Researcher: The target is a DUF1344 domain-containing protein from Rhizobiaceae: MRFVVATLLATASFLSPISGFAESADVEATIKKVDTANLVLTLDDGKTYQAPEEFNFDGLEAGVKVIVFYTEVDGKRVINDLDIVK

The starting nanobody is: QLQLQESGPGLVKPSETLSLTCTVSGGSINVRGLLWGWIRQPPGKGLEWIGHIDYDGNAEYEPSLENRVTISVDTSKNQFSLKLSSVTAADTAVYYCARRHRRLNRLHRGQGTLVTVSS

In silico complex, binder last:
Amino acid sequence: MRFVVATLLATASFLSPISGFAESADVEATIKKVDTANLVLTLDDGKTYQAPEEFNFDGLEAGVKVIVFYTEVDGKRVINDLDIVK
Amino acid sequence: QLQLQESGPGLVKPSETLSLTCTVSGGSINVRGLLWGWIRQPPGKGLEWIGHIDYDGNAEYEPSLENRVTISVDTSKNQFSLKLSSVTAADTAVYYCARRHRRLNRLHRGQGTLVTVSS
């Protein structure tokens, strides 16, 4: 049961990409500035990224290379997820 | 910009091993939140998931293929690979490599490469 369910979910994720997500993208860049008070990251691409409430800023500082997954809403780049690039 | 490019022989003899490499450029494989996968489309049929791997080497495979498939990752070359052993004509397909986010509904797919299994 569990094995079959897990396989089906993985299969669906790779076979049917969602094309209706307007303005969803990712960027690999280096952090230039972290503003924890305003929940904003500035990357070396010259753009700002809005973190959600309760975002974990551990390990994020100027000079750290990251990949940021974001959705653009009303001209703002809202972070959906972020990973450090090793 | 992120690019995934499949490479490998386009013709494989029955009973031999199909071997493909996906070269990733414009992005890094060494990212915890990403999965690196292979899918295929046999002529006249729908897409079939083969399996995926994370950068730590943890793989999952389609159960009907599990005994014949190995997916590997080489983070130092920014590449991942597919080996499918004991091929038959049923394994003839266009093979695609792909990057998927572990939780988000985000997918990038290569252009695909045709592999024909023929005597």

Modeller: Every structure and change in binding here is a computed prediction, with nothing measured in the lab.

Researcher: Numbering each chain sequentially, binder Gly33 in CDR1 makes a backbone hydrogen bond to target Asp83. Does Gly33→Lys give better predicted affinity than the start, our first reference?

Modeller: No, predicted affinity is about equal, so the reference stays. Lys33 keeps that bond, forms a salt bridge with target Asp81 and bonds to the backbone of target Leu82, while binder Arg32 gains a backbone bond to Asp83. The contacts don't explain why these additions bring no benefit.

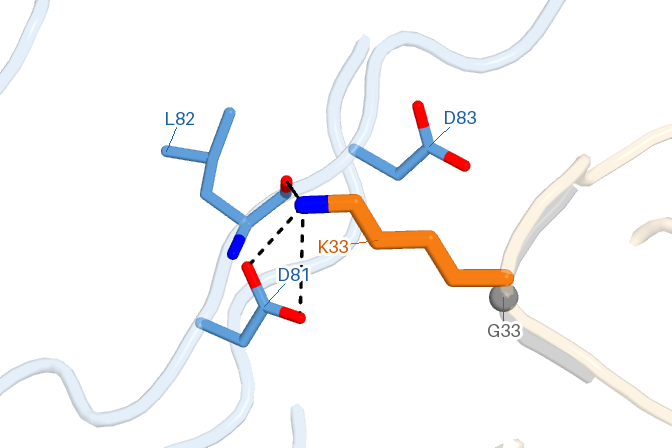
Gly33→Lys, with the old residue gray, the new one orange, and target Asp81, Leu82 and Asp83 blue. Throughout, dashed lines are the polar contacts of just the one model drawn; the text follows the consensus of the predictions, so the two can differ.

Researcher: Binder Tyr55 in CDR2 only grazes target Lys86. What's the likely effect of Tyr55→Lys?

Modeller: Likely a loss in binding, so tyrosine stays. The mutant has no reliable placement on the target. Repulsion between the two lysines is one possible cause.

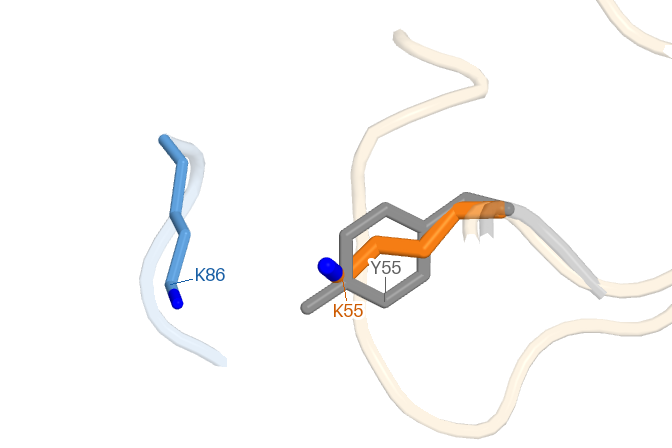
Tyr55→Lys overlaid on the reference pose, near target Lys86.

Researcher: Binder Leu107 in CDR3 has no consistent target contact. Does Leu107→Trp cost us anything in predicted binding?

Modeller: Yes, a great deal of predicted binding is lost, and we keep leucine. No dependable complex emerges, perhaps because the indole is too bulky for the space beside the target's helix.

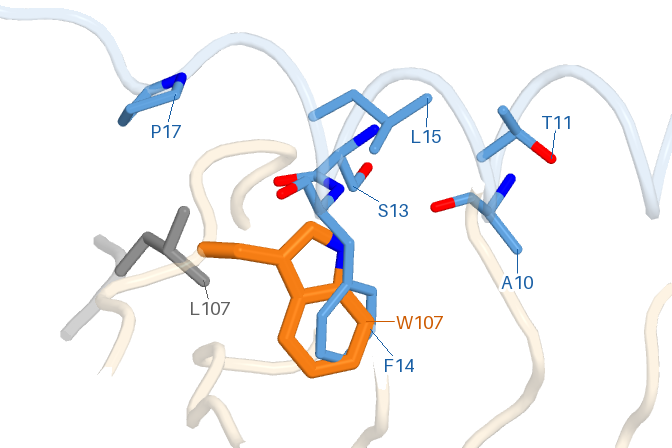
Leu107→Trp overlaid on the reference pose, with target residues including Ser13, Phe14 and Leu15.

Researcher: Binder Gly37 in CDR1 also lacks a regular partner. Where does the Gly37→Phe mutant land relative to the reference?

Modeller: Far below it in predicted binding, so glycine remains. The binding mode is uncertain. A ring where there was no side chain could crowd the nanobody's own fold or the nearby target helix.

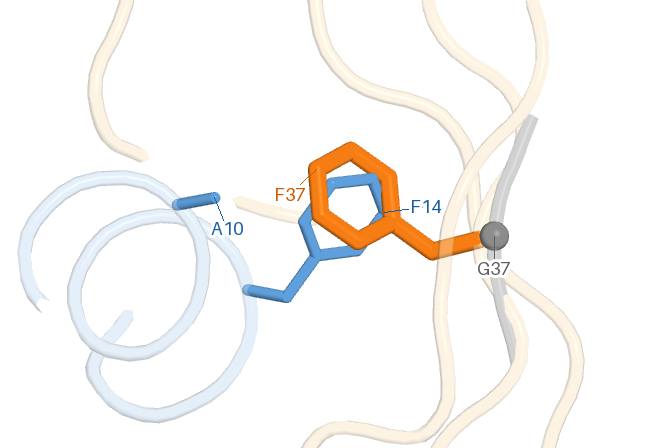
Gly37→Phe overlaid on the reference pose, near target Ala10 and Phe14.

Researcher: Binder Leu104 in CDR3 rests against target Phe69 and Asn80. Is the nanobody expected to bind better with Leu104→Tyr?

Modeller: No, it is expected to bind far worse, and leucine stays. The mutant cannot be placed with confidence. This patch of target strands may suit a compact aliphatic group better than a longer ring with a polar tip.

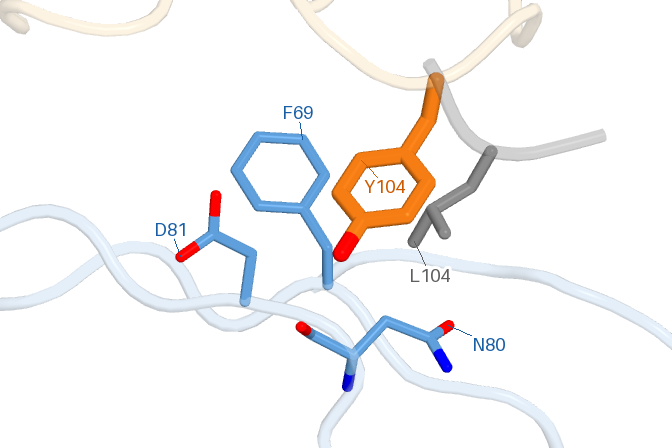
Leu104→Tyr with target Phe69, Asn80 and Asp81.

Researcher: Binder Gly33 has its backbone bond to target Asp83, while Arg100 in CDR3 has no stable contact. Does Gly33→Asn + Arg100→Lys improve predicted affinity?

Modeller: Yes, predicted affinity is better, and this mutant becomes the reference. The pose shifts. Asn33 keeps the backbone bond and adds a hydrogen bond to target Asp81, Lys100 lies against target Ser13 and Phe14, and binder Asn30 settles against target Lys86. The new contacts on strand and helix may both help, but neither substitution can be credited alone.

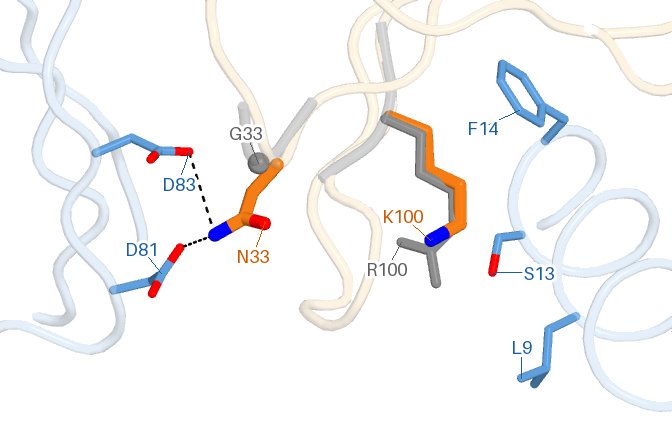
Gly33→Asn + Arg100→Lys with target Leu9, Ser13, Phe14, Asp81 and Asp83.

Researcher: Binder Ser28 in CDR1 hydrogen-bonds to target Glu28 through both backbone and side chain. What should we expect from Ser28→Arg?

Modeller: A large predicted loss in binding, so serine stays. No trustworthy pose results. Although its charge complements glutamate, arginine may be too long to reproduce serine's bonds, and target Lys65 and Lys86 could repel it.

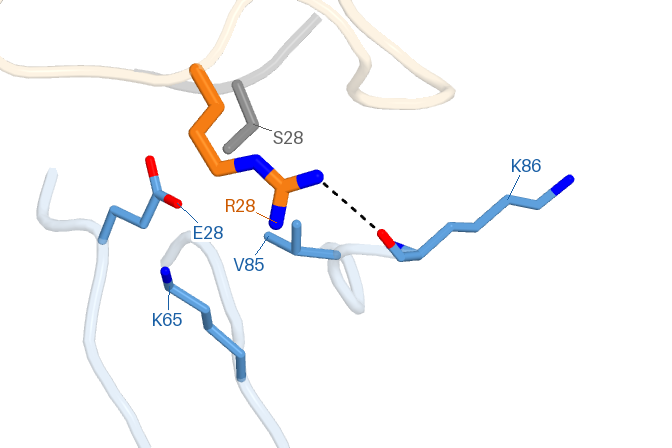
Ser28→Arg with target Glu28, Lys65, Val85 and Lys86.

Researcher: Binder His101 in CDR3 contacts target Phe69 and Asp81, hydrogen-bonding to the latter. Does His101→Tyr carry a cost?

Modeller: Yes, predicted binding falls sharply, and we retain histidine. The mutant's placement is unresolved. Tyrosine is also aromatic, but its hydroxyl may be poorly positioned to bond with Asp81.

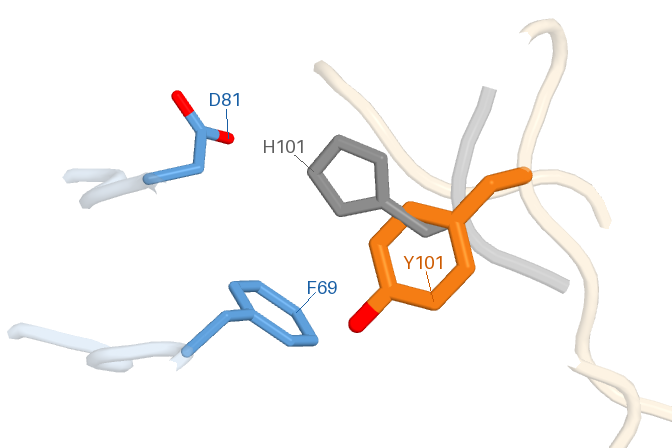
His101→Tyr overlaid on the reference pose, beside target Phe69 and Asp81.

Researcher: Binder His52 in CDR2 leans on target Phe14. Where does His52→Leu land?

Modeller: On par in predicted binding, leaving the reference unchanged. The pose moves, Leu52 finds no lasting contact, and binder Asn30 no longer rests against target Lys86. That suggests neither lost contact is essential.

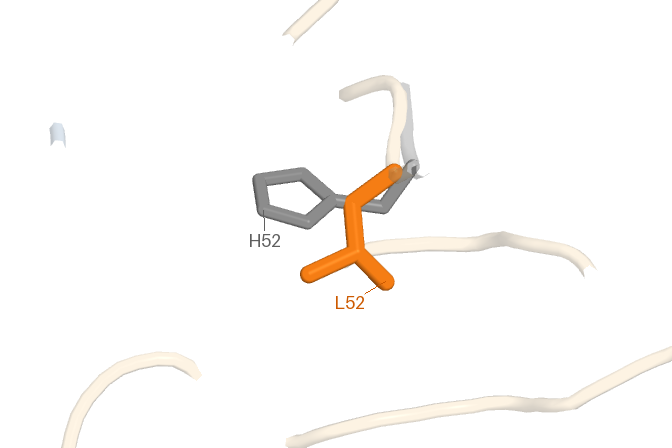
His52→Leu, with the earlier binder overlaid on the new pose and no target residue close enough to draw.

Researcher: Back at binder Ser28 and its bonds to target Glu28, is modelled binding better with Ser28→His?

Modeller: No, modelled binding is about the same, so we keep serine. His28 preserves both kinds of hydrogen bond and lies against target Glu28 and Val85. A larger residue seems acceptable here provided that bonding survives.

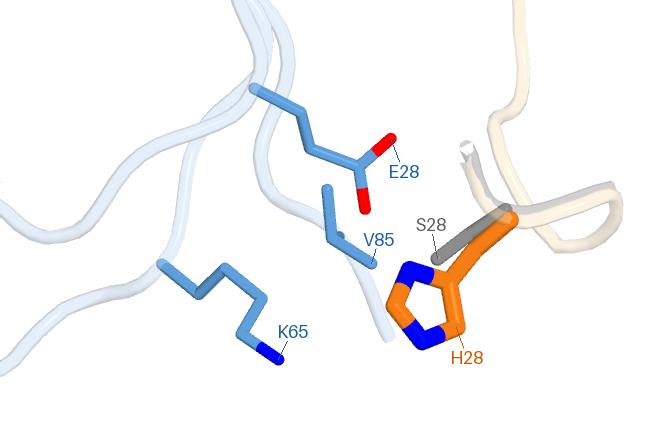
Ser28→His with target Glu28, Lys65 and Val85.

Researcher: In CDR3, His101 engages target Phe69 and Asp81, while binder Arg106 touches target Ser24 and hydrogen-bonds to Asn80. Does His101→Trp + Arg106→Phe give better predicted affinity?

Modeller: No, predicted affinity is poorer, and neither is kept. In a shifted pose, Trp101 bonds to target Asp26 and spreads over the strands around Ile67 and Phe69, while Phe106 meets target Ser24, Ala25 and Phe69. Binder Asn30 and Val31 also gain contacts. However, target Asp81 loses its hydrogen bonds from binder positions 33 and 101 and its salt bridge with Arg103, and binder Leu34 leaves Phe69. The added packing probably fails to repay that disruption, though the two substitutions' effects can't be separated.

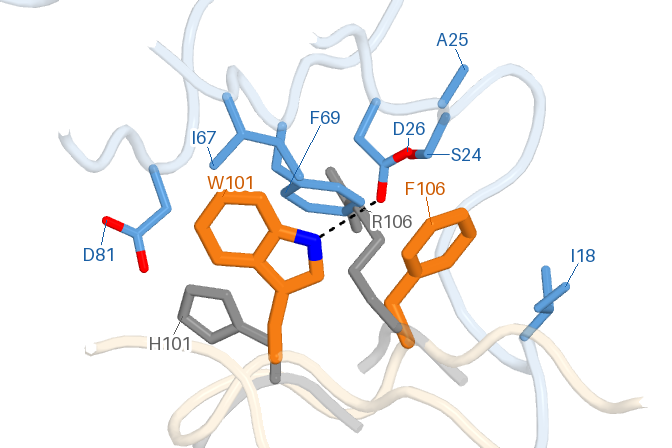
His101→Trp + Arg106→Phe with target residues including Ser24, Asp26, Phe69 and Asp81.

Researcher: Binder Arg32 in CDR1 just brushes target Asp83. What's the likely effect of Arg32→Gly?

Modeller: Likely a gain in binding, making this the new reference. The Gly32 backbone hydrogen-bonds to Asp83, and binder Asn30 gains a backbone-to-backbone bond with target Lys86. Glycine's flexibility may let the loop fit more closely along the target.

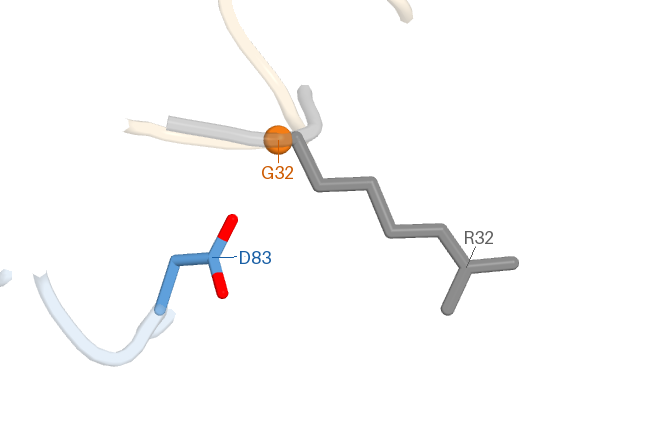
Arg32→Gly beside target Asp83.

Researcher: In CDR1, Gly27 has marginal contact with target Glu28, as binder Trp36 does with target Phe14. Does Gly27→His + Trp36→Tyr cost us anything?

Modeller: Yes, the predicted loss of binding is large, so both are dropped. His27 touches target Asp26 and Glu28, Tyr36 has no persistent contact, and binder Arg106 loses a contact with target Phe69. Either glycine's freedom or tryptophan's bulk might support the loop's shape, but the pair doesn't tell us which matters.

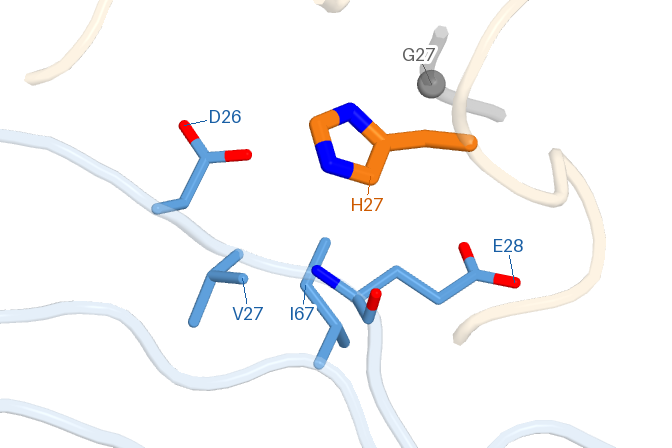
Gly27→His with target Asp26, Val27, Glu28 and Ile67.

Researcher: Binder Arg106 now lies against target Ser24 and Phe69, hydrogen-bonding to Asn80 and the backbones of Ala25 and Tyr70. Where does Arg106→Asn land?

Modeller: Above the reference in predicted binding, so it takes over. Asn106 bonds to target Asp26 and the Ser24 backbone while still touching Phe69. Binder Leu104 reaches Ser24, and binder Asn33 engages target Asp83 through its side chain, although backbone bonds from binder residues 30, 32 and 33 disappear. The shorter amide may let CDR3 seat more comfortably.

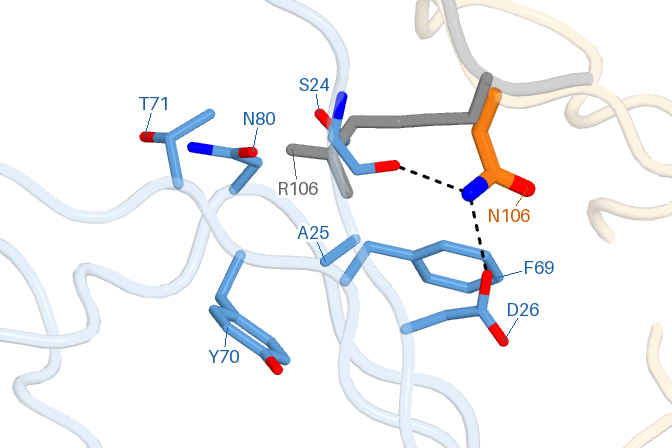
Arg106→Asn with target residues including Ser24, Asp26, Phe69 and Asn80.

Researcher: Binder Gly27 and Tyr55 only skim target Glu28 and Lys86, respectively. Is binding predicted to improve with Gly27→His + Tyr55→Ser?

Modeller: No, it is predicted to be far worse, and the reference stands. His27 meets target Ile67, Ser55 has no regular partner, and binder Ser28 loses its side-chain bond to target Glu28. Both mutants containing His27 fare badly, which casts suspicion on it, but it is not isolated in either, and replacing Tyr55 with lysine also hurts.

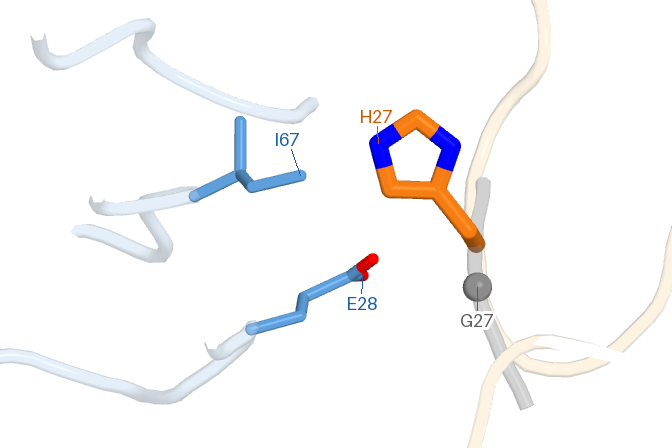
Gly27→His with target Glu28 and Ile67.

Researcher: Binder Leu34 in CDR1 sits against target Phe69, and Arg103 in CDR3 forms a salt bridge with target Asp81. Does Leu34→Asp + Arg103→Val give better predicted affinity?

Modeller: No, predicted affinity is far poorer, so neither is adopted. There is no reliable pose to inspect. Aspartate would put a charge against a hydrophobic ring and valine cannot form the salt bridge, so either or both could be responsible.

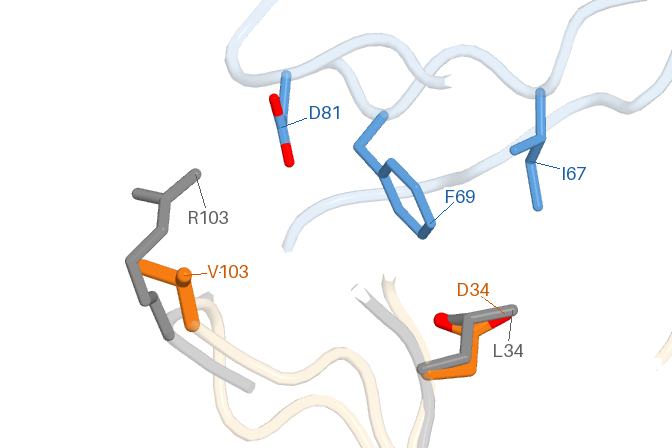
Leu34→Asp + Arg103→Val overlaid on the reference pose, with target Ile67, Phe69 and Asp81.

Researcher: Which design comes out best overall?

Modeller: The one carrying Arg32→Gly + Gly33→Asn + Arg100→Lys + Arg106→Asn. It is predicted to bind far better than the start, with moderate confidence in its interface: QLQLQESGPGLVKPSETLSLTCTVSGGSINVGNLLWGWIRQPPGKGLEWIGHIDYDGNAEYEPSLENRVTISVDTSKNQFSLKLSSVTAADTAVYYCARKHRRLNNLHRGQGTLVTVSS

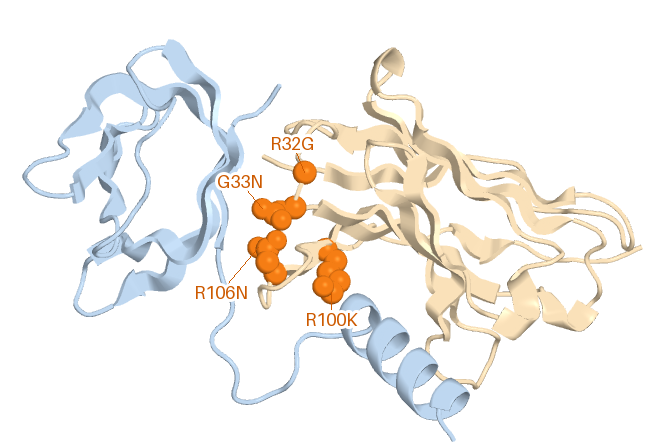
The whole final complex, with the target pale blue, the binder pale orange and side chains that differ from the start as orange spheres.

Researcher: What does this target want from a binder?

Modeller: The predictions favor well-placed polar partners for its acidic strands. Binder Asn33, His101 and Arg103 surround target Asp81, with Asn33 also reaching Asp83. Binder Arg99, Asn106 and His108 meet target Asp26, and serine or histidine at binder position 28 bonds to target Glu28. Glycine at binder position 32 seems to help CDR1 fit.

They also favor compact hydrophobic side chains, with binder Val31 against target Ile67, and binder Leu34 and Leu104 against target Phe69. On the target's helix, Phe14 is covered by binder residues including Leu35, Trp49, Lys100 and Leu107, and Leu15 by framework Ile39 and Leu47, though most of these are not probed individually.

The predictions argue against aromatic replacements at binder positions 37, 104 and 107, tyrosine at 101, arginine at 28, lysine at 55 and, less certainly, histidine at 27. Extra positive charge or extra contacts alone are not enough: the favored designs keep the bonds around target Asp81 and use side chains of modest size at positions 32, 33 and 106.